# Design review: a nanobody against endoribonuclease L-PSP

The target is endoribonuclease L-PSP from Dikarya.

Target sequence: MARPSYHVYPGYAAGLSEGFNYSQSVRVGDRIEASGQGGWDRETGKIPEDALEEINQAFSNLDVALKDAGGNGLSQVYRLNLYITDMATLLEPAGEAMRKWFPNHRPLLTAVGVASLALPGMRVEIEAVALDLEGDKANEG

Starting nanobody, numbered sequentially rather than by an antibody scheme: QLQLVESGGGLVQAGGSMRLSCAASRNIDFYYTGWHRQAPGKQRELVAKILFRYTDYADSVKGRFTISRDNTKNTVYLQMNSLKVEDTAVYYCAADPLGGTETYWGQGTQVTVSS

Predicted structure:
């Protein structure tokens, strides 16, 4: 049984991980899971004022978290959970973001409306599970 | 609104040390705080940032500068050792509320390093 390895990508999120005693992603064998990613700027922590920009930043951060654990990012995601504070406003931008970030496959999606998220100003948080079988690239050659 | 007041700047000889202080008008526990600097004719650049116990430094100051914070005094510090002439700049305290969009800035304190 593979032991979990825990990862924290650098910048603002490393500060959050330290302050709240958690990791940004974990790898167990071929499976990679990411803690919920908000739309924070990775250096400054600022949340974009535009909602679509926040959603896109959250997906960008998720991609980084998965790669930090040794994967290839969003292309390997098979399950997503989206937590959003205003479904009426955010459903269409979320759909646009799904098409942008998953052009080559259609992962499972659960989208849930919540009253608030952990940090003030957050409107979206995304957690994901990925499977990285590409670690066997030596067998391709 | 959060107010930040820098102090501790001045003139120092190269190789010397100086400590800057930034006093905040309220609790800063959930702020990402730090120091930036701006030399004449140059853009403002990040020097160091601290969130909880996590610190991050510009490559040019690593090993020479240390950022810290005293929660009981709502104060952020920058200890500057082995100062070089190229460290001459106005140093600004900055604070970003977690999950926010804005940055609060101090008015700056001049640091001049003479050869």
């Amino acid at each position: 049984m593979a032991r979990p390895s825990y990862h924290v990508y650098p910048g603002y999120a490393a500060g959050l991980s330290e302050g709240f005693n958690y990791s940004q992603s974990v790898r167990v064998g071929d499976r990679i899971e990411a803690s919920g990613q908000g739309g924070w700027d990775r250096e400054t922590g600022k949340i974009p004022e535009d909602a679509l920009e926040e959603i896109n930043q959250a997906f960008s951060n998720l991609d980084v978290a998965l790669k930090d654990a040794g994967g290839n990012g969003l292309s390997q995601v098979y399950r997503l959970n989206l937590y959003i504070t205003d479904m009426a406003t955010l459903l269409e931008p979320a759909g646009e973001a799904m098409r942008k970030w998953f052009p080559n496959h259609r992962p499972l999606l659960t989208a849930v409306g919540v009253a608030s998220l952990a940090l003030p100003g957050m409107r979206v948080e995304i957690e994901a599970v990925a499977l990285d079988l590409e670690g066997d690239k030596a067998n391709e050659g | 609104q959060l107010q930040l007041v820098e102090s501790g700047g001045g003139l120092v000889q190269a190789g010397g040390s100086m400590r800057l202080s930034c006093a905040a008008s309220r609790n800063i526990d959930f702020y990402y705080t730090g120091w930036h600097r701006q030399a004449p004719g140059k853009q403002r650049e990040l020097v160091a940032k601290i969130l909880f116990r996590y610190t991050d430094y510009a490559d040019s100051v690593k090993g020479r500068f240390t950022i810290s914070r005293d929660n009981t005094k709502n104060t952020v510090y920058l200890q500057m050792n082995s100062l070089k002439v190229e460290d001459t700049a106005v140093y600004y305290c900055a604070a970003d509320p977690l999950g926010g969009t804005e940055t609060y800035w101090g008015q700056g304190t001049q640091v001049t390093v003479s050869s």

All structures and binding outcomes described here come from computation, and none has been measured.

## 1. Asp96 to Ile

The first design swaps Asp96 to Ile in the binder's CDR3, and predicted affinity rises. The aspartate only grazes the target's Thr44 and Lys46, whereas isoleucine settles against both of these loop residues. The binder's Lys49 also gains a hydrogen bond to the backbone of target Glu43.

An acid might seem the natural partner for Lys46, but lysine has a long hydrocarbon stem and threonine a methyl group, and these probably suit a nonpolar neighbor better. This design becomes the parent, the running best on which further swaps are made.

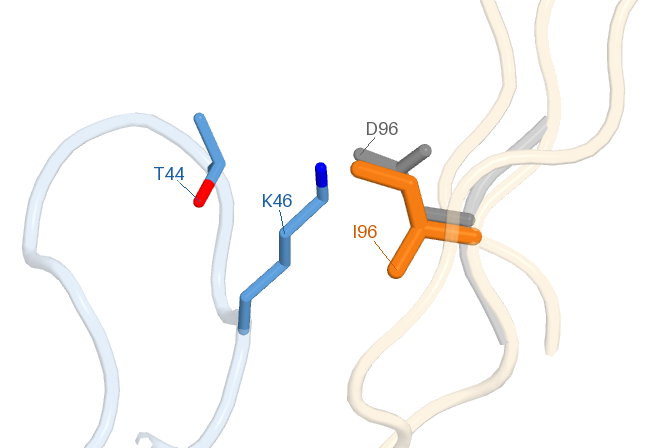
Asp96 to Ile beside target Thr44 and Lys46, with the old side chain in gray, the new one in orange and target residues in blue. Only one of the repeated predictions is pictured each time, with dashes for its possible hydrogen bonds; the discussion ignores those that don't recur across predictions.

## 2. Leu98 to Glu

With Leu98 to Glu, also in CDR3, predicted affinity falls sharply. The parent's leucine rests among the target's Tyr12, Leu16 and Leu119, while the variant cannot be placed on the target with confidence. The likely cause is the cost of stripping water from a carboxylate in such hydrophobic surroundings. Leu98 stays.

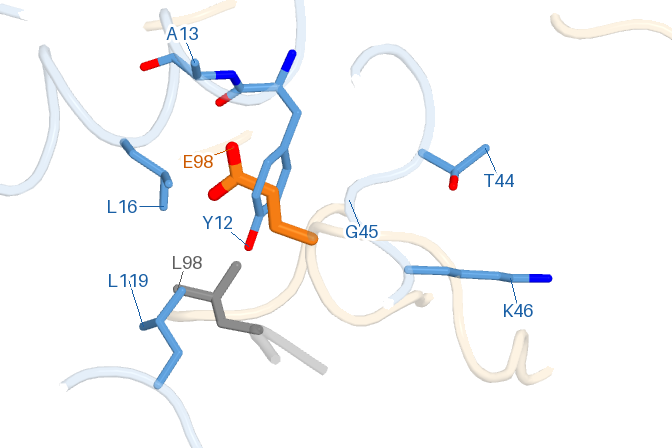
Leu98 to Glu, laid onto the parent's pose, with target residues including Tyr12, Leu16 and Leu119.

## 3. Thr101 to Ser

Swapping CDR3's Thr101 to Ser raises predicted affinity. Threonine brushes the target's Lys46 and Ile47, and serine makes similarly faint contact with them and with Glu49. The swap removes a methyl group and keeps the hydroxyl, but contacts this light do not explain the gain. The new parent carries Ile96 and Ser101.

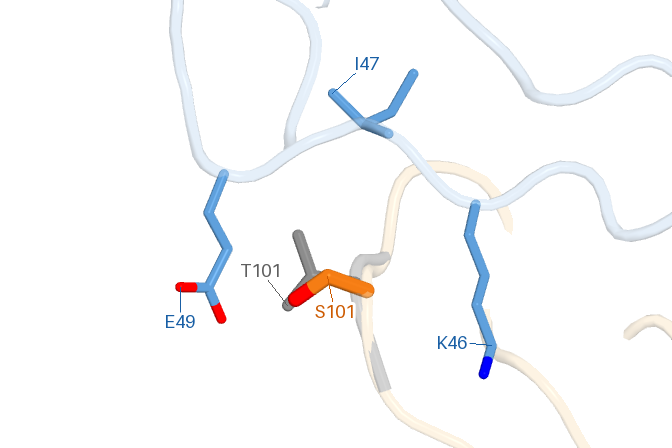
Thr101 to Ser next to target Lys46, Ile47 and Glu49.

## 4. Arg53 to Ser

Arg53 to Ser, in CDR2, leaves predicted affinity about level. Arginine lies against Glu18 on a target helix, forming a salt bridge and a backbone hydrogen bond with it. Serine gives up the charge pair but still touches Glu18 and hydrogen bonds to it. This suggests that the salt bridge adds little, or that serine's contacts make up for it. The parent keeps Arg53.

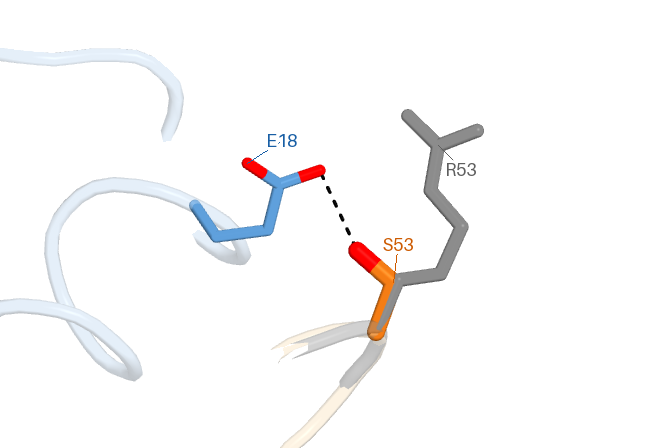
Arg53 to Ser alongside target Glu18.

## 5. Phe52 to His

This design changes the neighboring Phe52 to His, and predicted affinity falls steeply. In the parent, the phenyl ring covers the target's Gly19 and Phe20. With histidine, no reliable binding arrangement emerges. Glycine leaves a flat, open patch on a helix, and a smaller, more polar ring plausibly fits that patch and the adjacent phenylalanine less well. The swap is dropped.

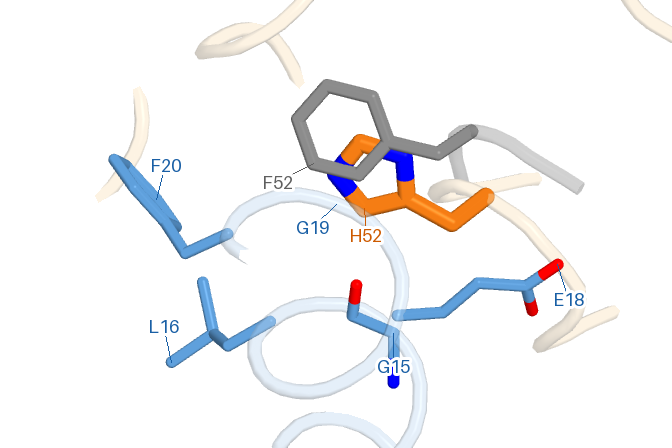
Phe52 to His near the target helix bearing Gly15, Gly19 and Phe20.

## 6. Thr103 to Tyr

After a swap of Thr103 to Tyr in CDR3, predicted affinity is essentially unchanged. Threonine hydrogen bonds to target Lys46. Tyrosine instead bonds to the backbone of target Thr44 and lays its ring against Thr44 and Lys46.

Elsewhere, the binder's Leu98 picks up contact with target Leu16, while its Glu102 comes close to the similarly charged target Glu49. Added packing and added repulsion may offset each other. The parent is retained.

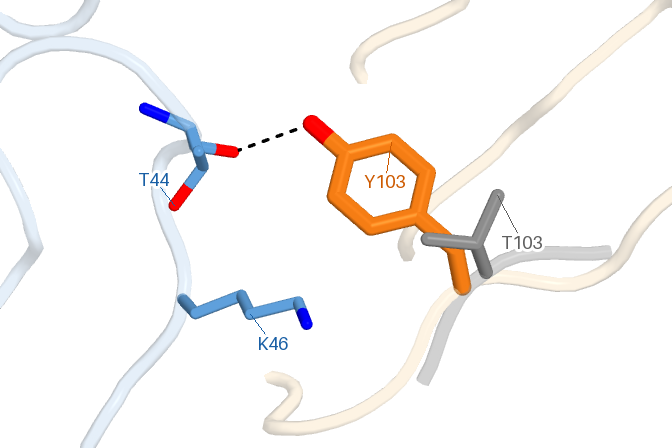
Thr103 to Tyr with target Thr44 and Lys46.

## 7. Tyr32 to Leu, Tyr54 to Lys, Ile96 to Glu and Leu98 to Val

This design combines Tyr32 to Leu in CDR1, Tyr54 to Lys in CDR2, and Ile96 to Glu and Leu98 to Val in CDR3. Predicted affinity falls far below the parent's, and the modelled complex is too uncertain to read.

In the parent, Tyr32 meets target Tyr12 and Thr44, and Tyr54 lies over target Gly11, Ala14 and Gly15, with a hydrogen bond to the Gly11 backbone. Ile96 contacts target Thr44 and Lys46, and Leu98 contacts target Tyr12 and Leu119. Shrinking or charging these side chains probably disrupts packing widely, but no single swap can be blamed. None is kept.

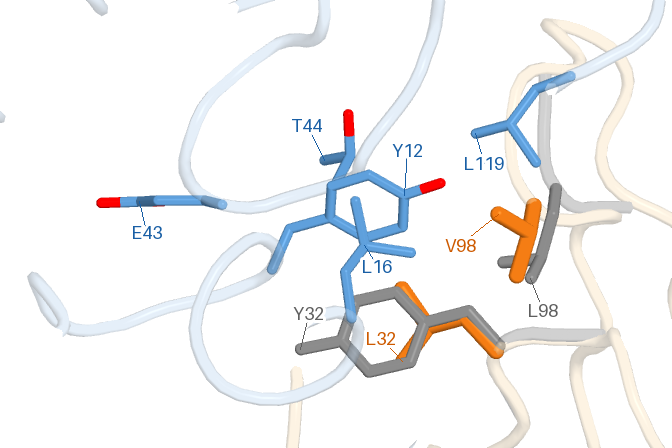
Leu98 to Val and Tyr32 to Leu, laid onto the parent's pose, with target Tyr12, Leu16, Glu43, Thr44 and Leu119.

## 8. Leu51 to Glu

Leu51 to Glu in CDR2 brings a large fall in predicted affinity. Leucine fits against the target's Tyr12 and Gly15, and the glutamate design has no dependable pose. Neither target residue offers a positive charge, so an acid pressed against this helix face would probably go uncompensated. Leu51 remains.

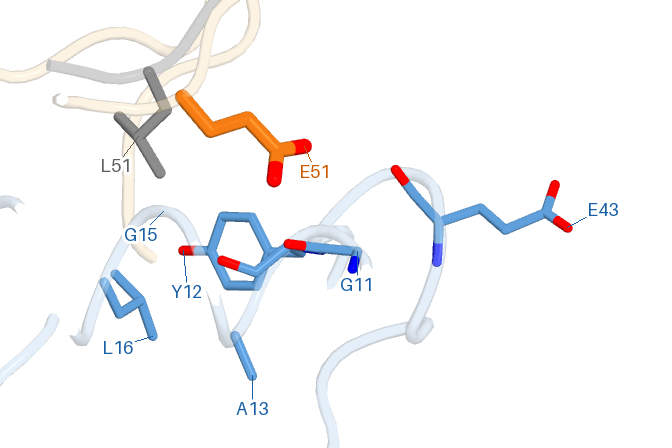
Leu51 to Glu, superimposed on the parent's pose, with target residues including Tyr12, Gly15 and Glu43.

## 9. Tyr32 to His

When the swap is Tyr32 to His in CDR1, predicted affinity falls heavily. Tyrosine spans the target's helical Tyr12 and loop residue Thr44, whereas histidine's contacts cannot be assigned with confidence. An aromatic ring alone appears insufficient, perhaps because histidine has less reach and less nonpolar surface. The parent stands.

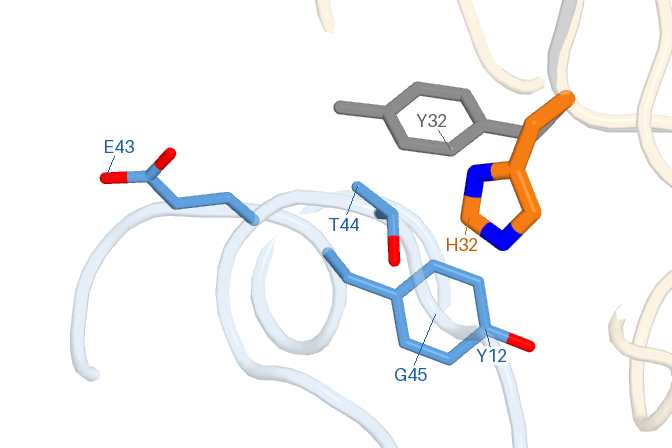
Tyr32 to His, laid onto the parent's pose, with target Tyr12, Glu43, Thr44 and Gly45.

## 10. Tyr32 to Thr

At the same position, Tyr32 to Thr lowers predicted affinity by a wide margin. No trustworthy pose shows what becomes of the contacts with target Tyr12 and Thr44. Threonine retains a hydroxyl, but on a short, branched side chain that presumably cannot fill the ring's space. The swap is not carried forward.

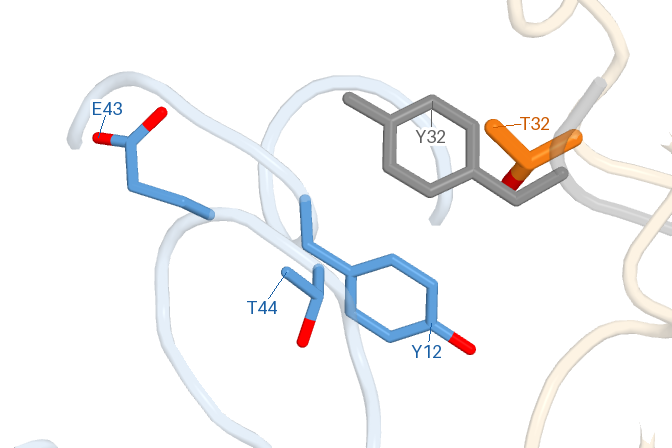
Tyr32 to Thr beside target Tyr12, Glu43 and Thr44.

## 11. Leu98 to Gly

In CDR3, this design takes Leu98 to Gly, and predicted affinity falls a long way. Glycine removes the side chain that meets target Tyr12 and Leu119, and the binder's placement becomes uncertain. No charge is introduced, so the position seems to need hydrophobic bulk in its own right, although extra loop flexibility could also contribute. The parent is unchanged.

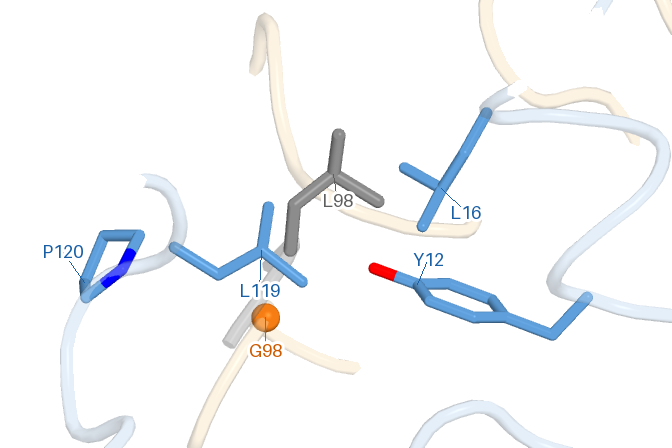
Leu98 to Gly among target Tyr12, Leu16, Leu119 and Pro120.

## 12. Tyr32 to Gly

Changing CDR1's Tyr32 to Gly produces a steep fall in predicted affinity. No side chain is left to reach target Tyr12 and Thr44, and the prediction settles on no convincing complex. Together with histidine and threonine, this points to a need for a large ring here. Tyr32 is kept.

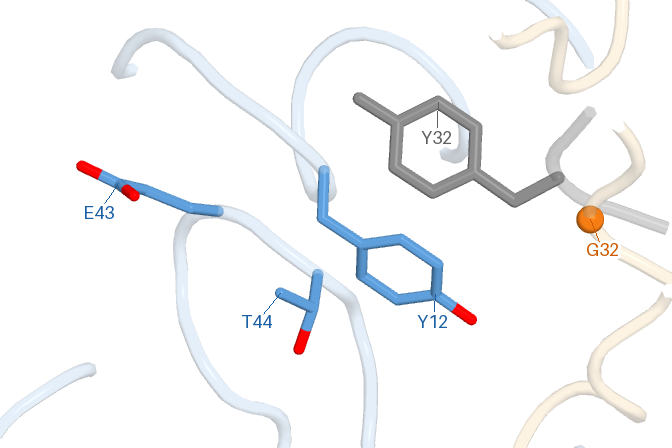
Tyr32 to Gly with target Tyr12, Glu43 and Thr44.

## 13. Leu98 to Asp

With Leu98 to Asp in CDR3, predicted affinity again falls greatly. Leucine's contacts with target Tyr12 and Leu119 give way to an unresolved pose. Aspartate branches much as leucine does but is charged, which supports the inference from glutamate that this patch favors a nonpolar group. The parent keeps its leucine.

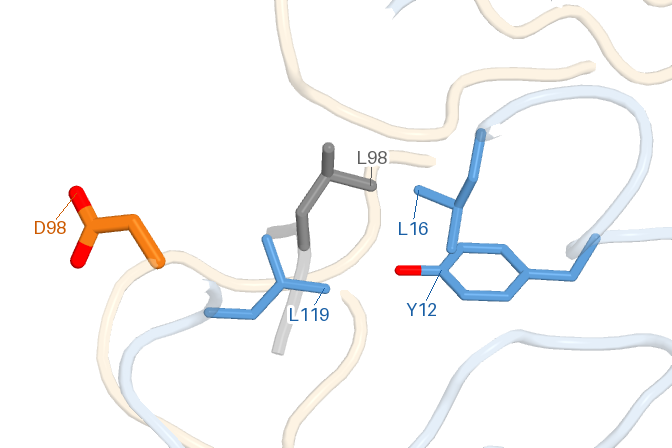
Leu98 to Asp, superimposed on the parent's pose, with target Tyr12, Leu16 and Leu119.

## 14. Phe30 to Trp, Leu51 to Thr, Gly99 to Asn and Ser101 to Arg

Phe30 to Trp in CDR1 and Leu51 to Thr in CDR2 come together with Gly99 to Asn and Ser101 to Arg in CDR3. The fall in predicted affinity is large, and the new contacts cannot be read reliably.

The parent's Phe30 leans on target Phe20, and its Leu51 on target Tyr12 and Gly15. Gly99 makes a backbone-to-backbone hydrogen bond with target Gly121, while Ser101 skims target Lys46, Ile47 and Glu49. The larger side chains may crowd the interface, and threonine may lose nonpolar contact, but these effects cannot be separated. All four swaps are discarded.

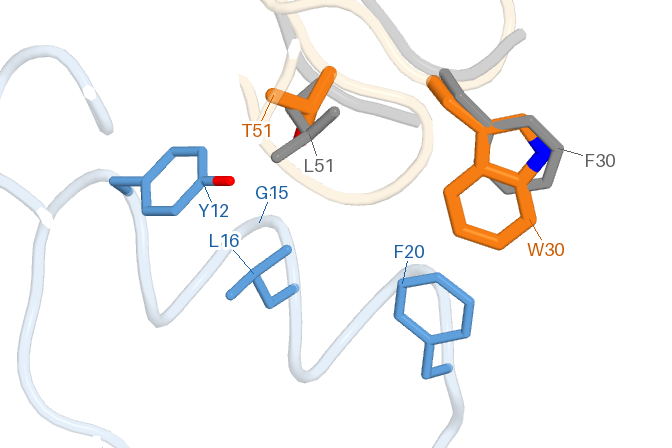
Phe30 to Trp and Leu51 to Thr, laid onto the parent's pose, with target Tyr12, Gly15, Leu16 and Phe20.

## 15. Asp29 to Arg, Tyr54 to Val, Ser101 to Thr and Thr103 to Tyr

This design joins Asp29 to Arg in CDR1, Tyr54 to Val in CDR2, and Ser101 to Thr and Thr103 to Tyr in CDR3. Predicted affinity rises sharply, and all four swaps are kept.

Position 29 has no steady target contact before or after. Val54 loses tyrosine's contact and hydrogen bond with target Gly11 and sits against the helix at Ala14, Gly15 and Glu18. Thr101 nestles against target Ile47 and Glu49, which serine only brushes. Tyr103 again trades a hydrogen bond to target Lys46 for one to the Thr44 backbone, and lies against both residues. Meanwhile, the binder's Tyr32 gains a hydrogen bond to the backbone of target Glu43, and Leu98 adds contact with target Leu16 and Phe20.

The interface may fit more closely as a whole, but no swap can take the credit. Tyr103 alone makes little difference, and Thr101 trails serine in design 3, so their value may depend on the accompanying swaps.

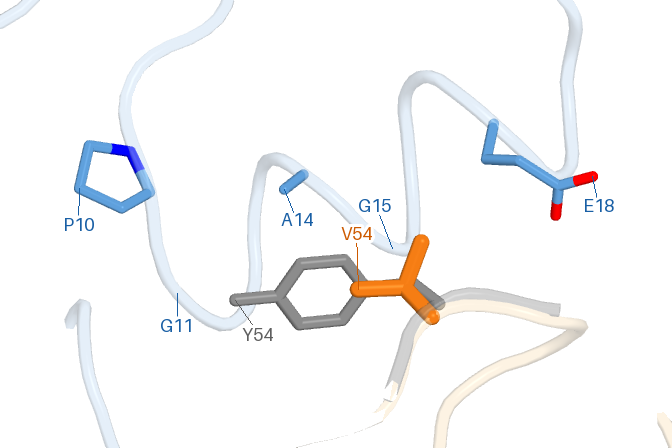
Tyr54 to Val with target Pro10, Gly11, Ala14, Gly15 and Glu18.

## What this target wants from a binder

Design 15 is the best overall, with a confidently modelled interface and predicted affinity far above the start. It differs from the start by Asp29 to Arg, Tyr54 to Val, Asp96 to Ile and Thr103 to Tyr.

Its sequence: QLQLVESGGGLVQAGGSMRLSCAASRNIRFYYTGWHRQAPGKQRELVAKILFRVTDYADSVKGRFTISRDNTKNTVYLQMNSLKVEDTAVYYCAAIPLGGTEYYWGQGTQVTVSS

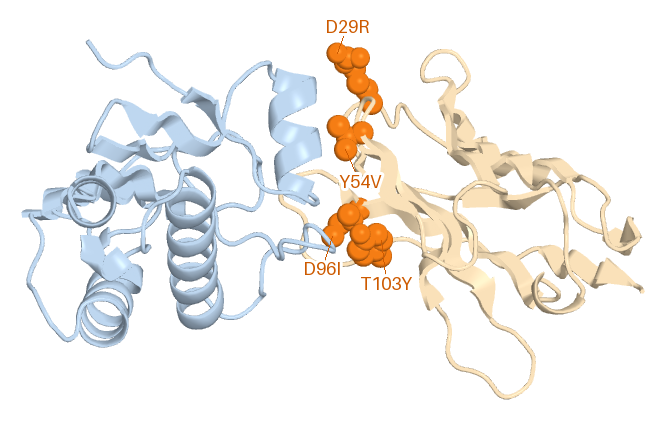
The whole final complex, with the target in pale blue, the binder in pale orange and the side chains that differ from the start as orange spheres.

The predictions favor a nonpolar and aromatic core over the target's Tyr12, Gly15, Leu16, Gly19, Phe20 and Leu119. On the binder, that means leucine at 51 and 98, tyrosine at 32 and phenylalanine at 52. Isoleucine is preferred to aspartate at 96, beside target Lys46. The binder's Phe30 contacts target Phe20, and its Gly99 and Gly100 form backbone hydrogen bonds with target Gly121 and Ile47, though none of these is tested alone.

There is more latitude at binder positions 53, which accepts arginine or serine, and 103, which accepts threonine or tyrosine. A small hydroxyl side chain suits 101, while Val54 and Arg29 are supported only in combination. The predictions argue against acids at 51 or 98, glycine at 98, histidine in place of the rings at 32 or 52, and small side chains at 32.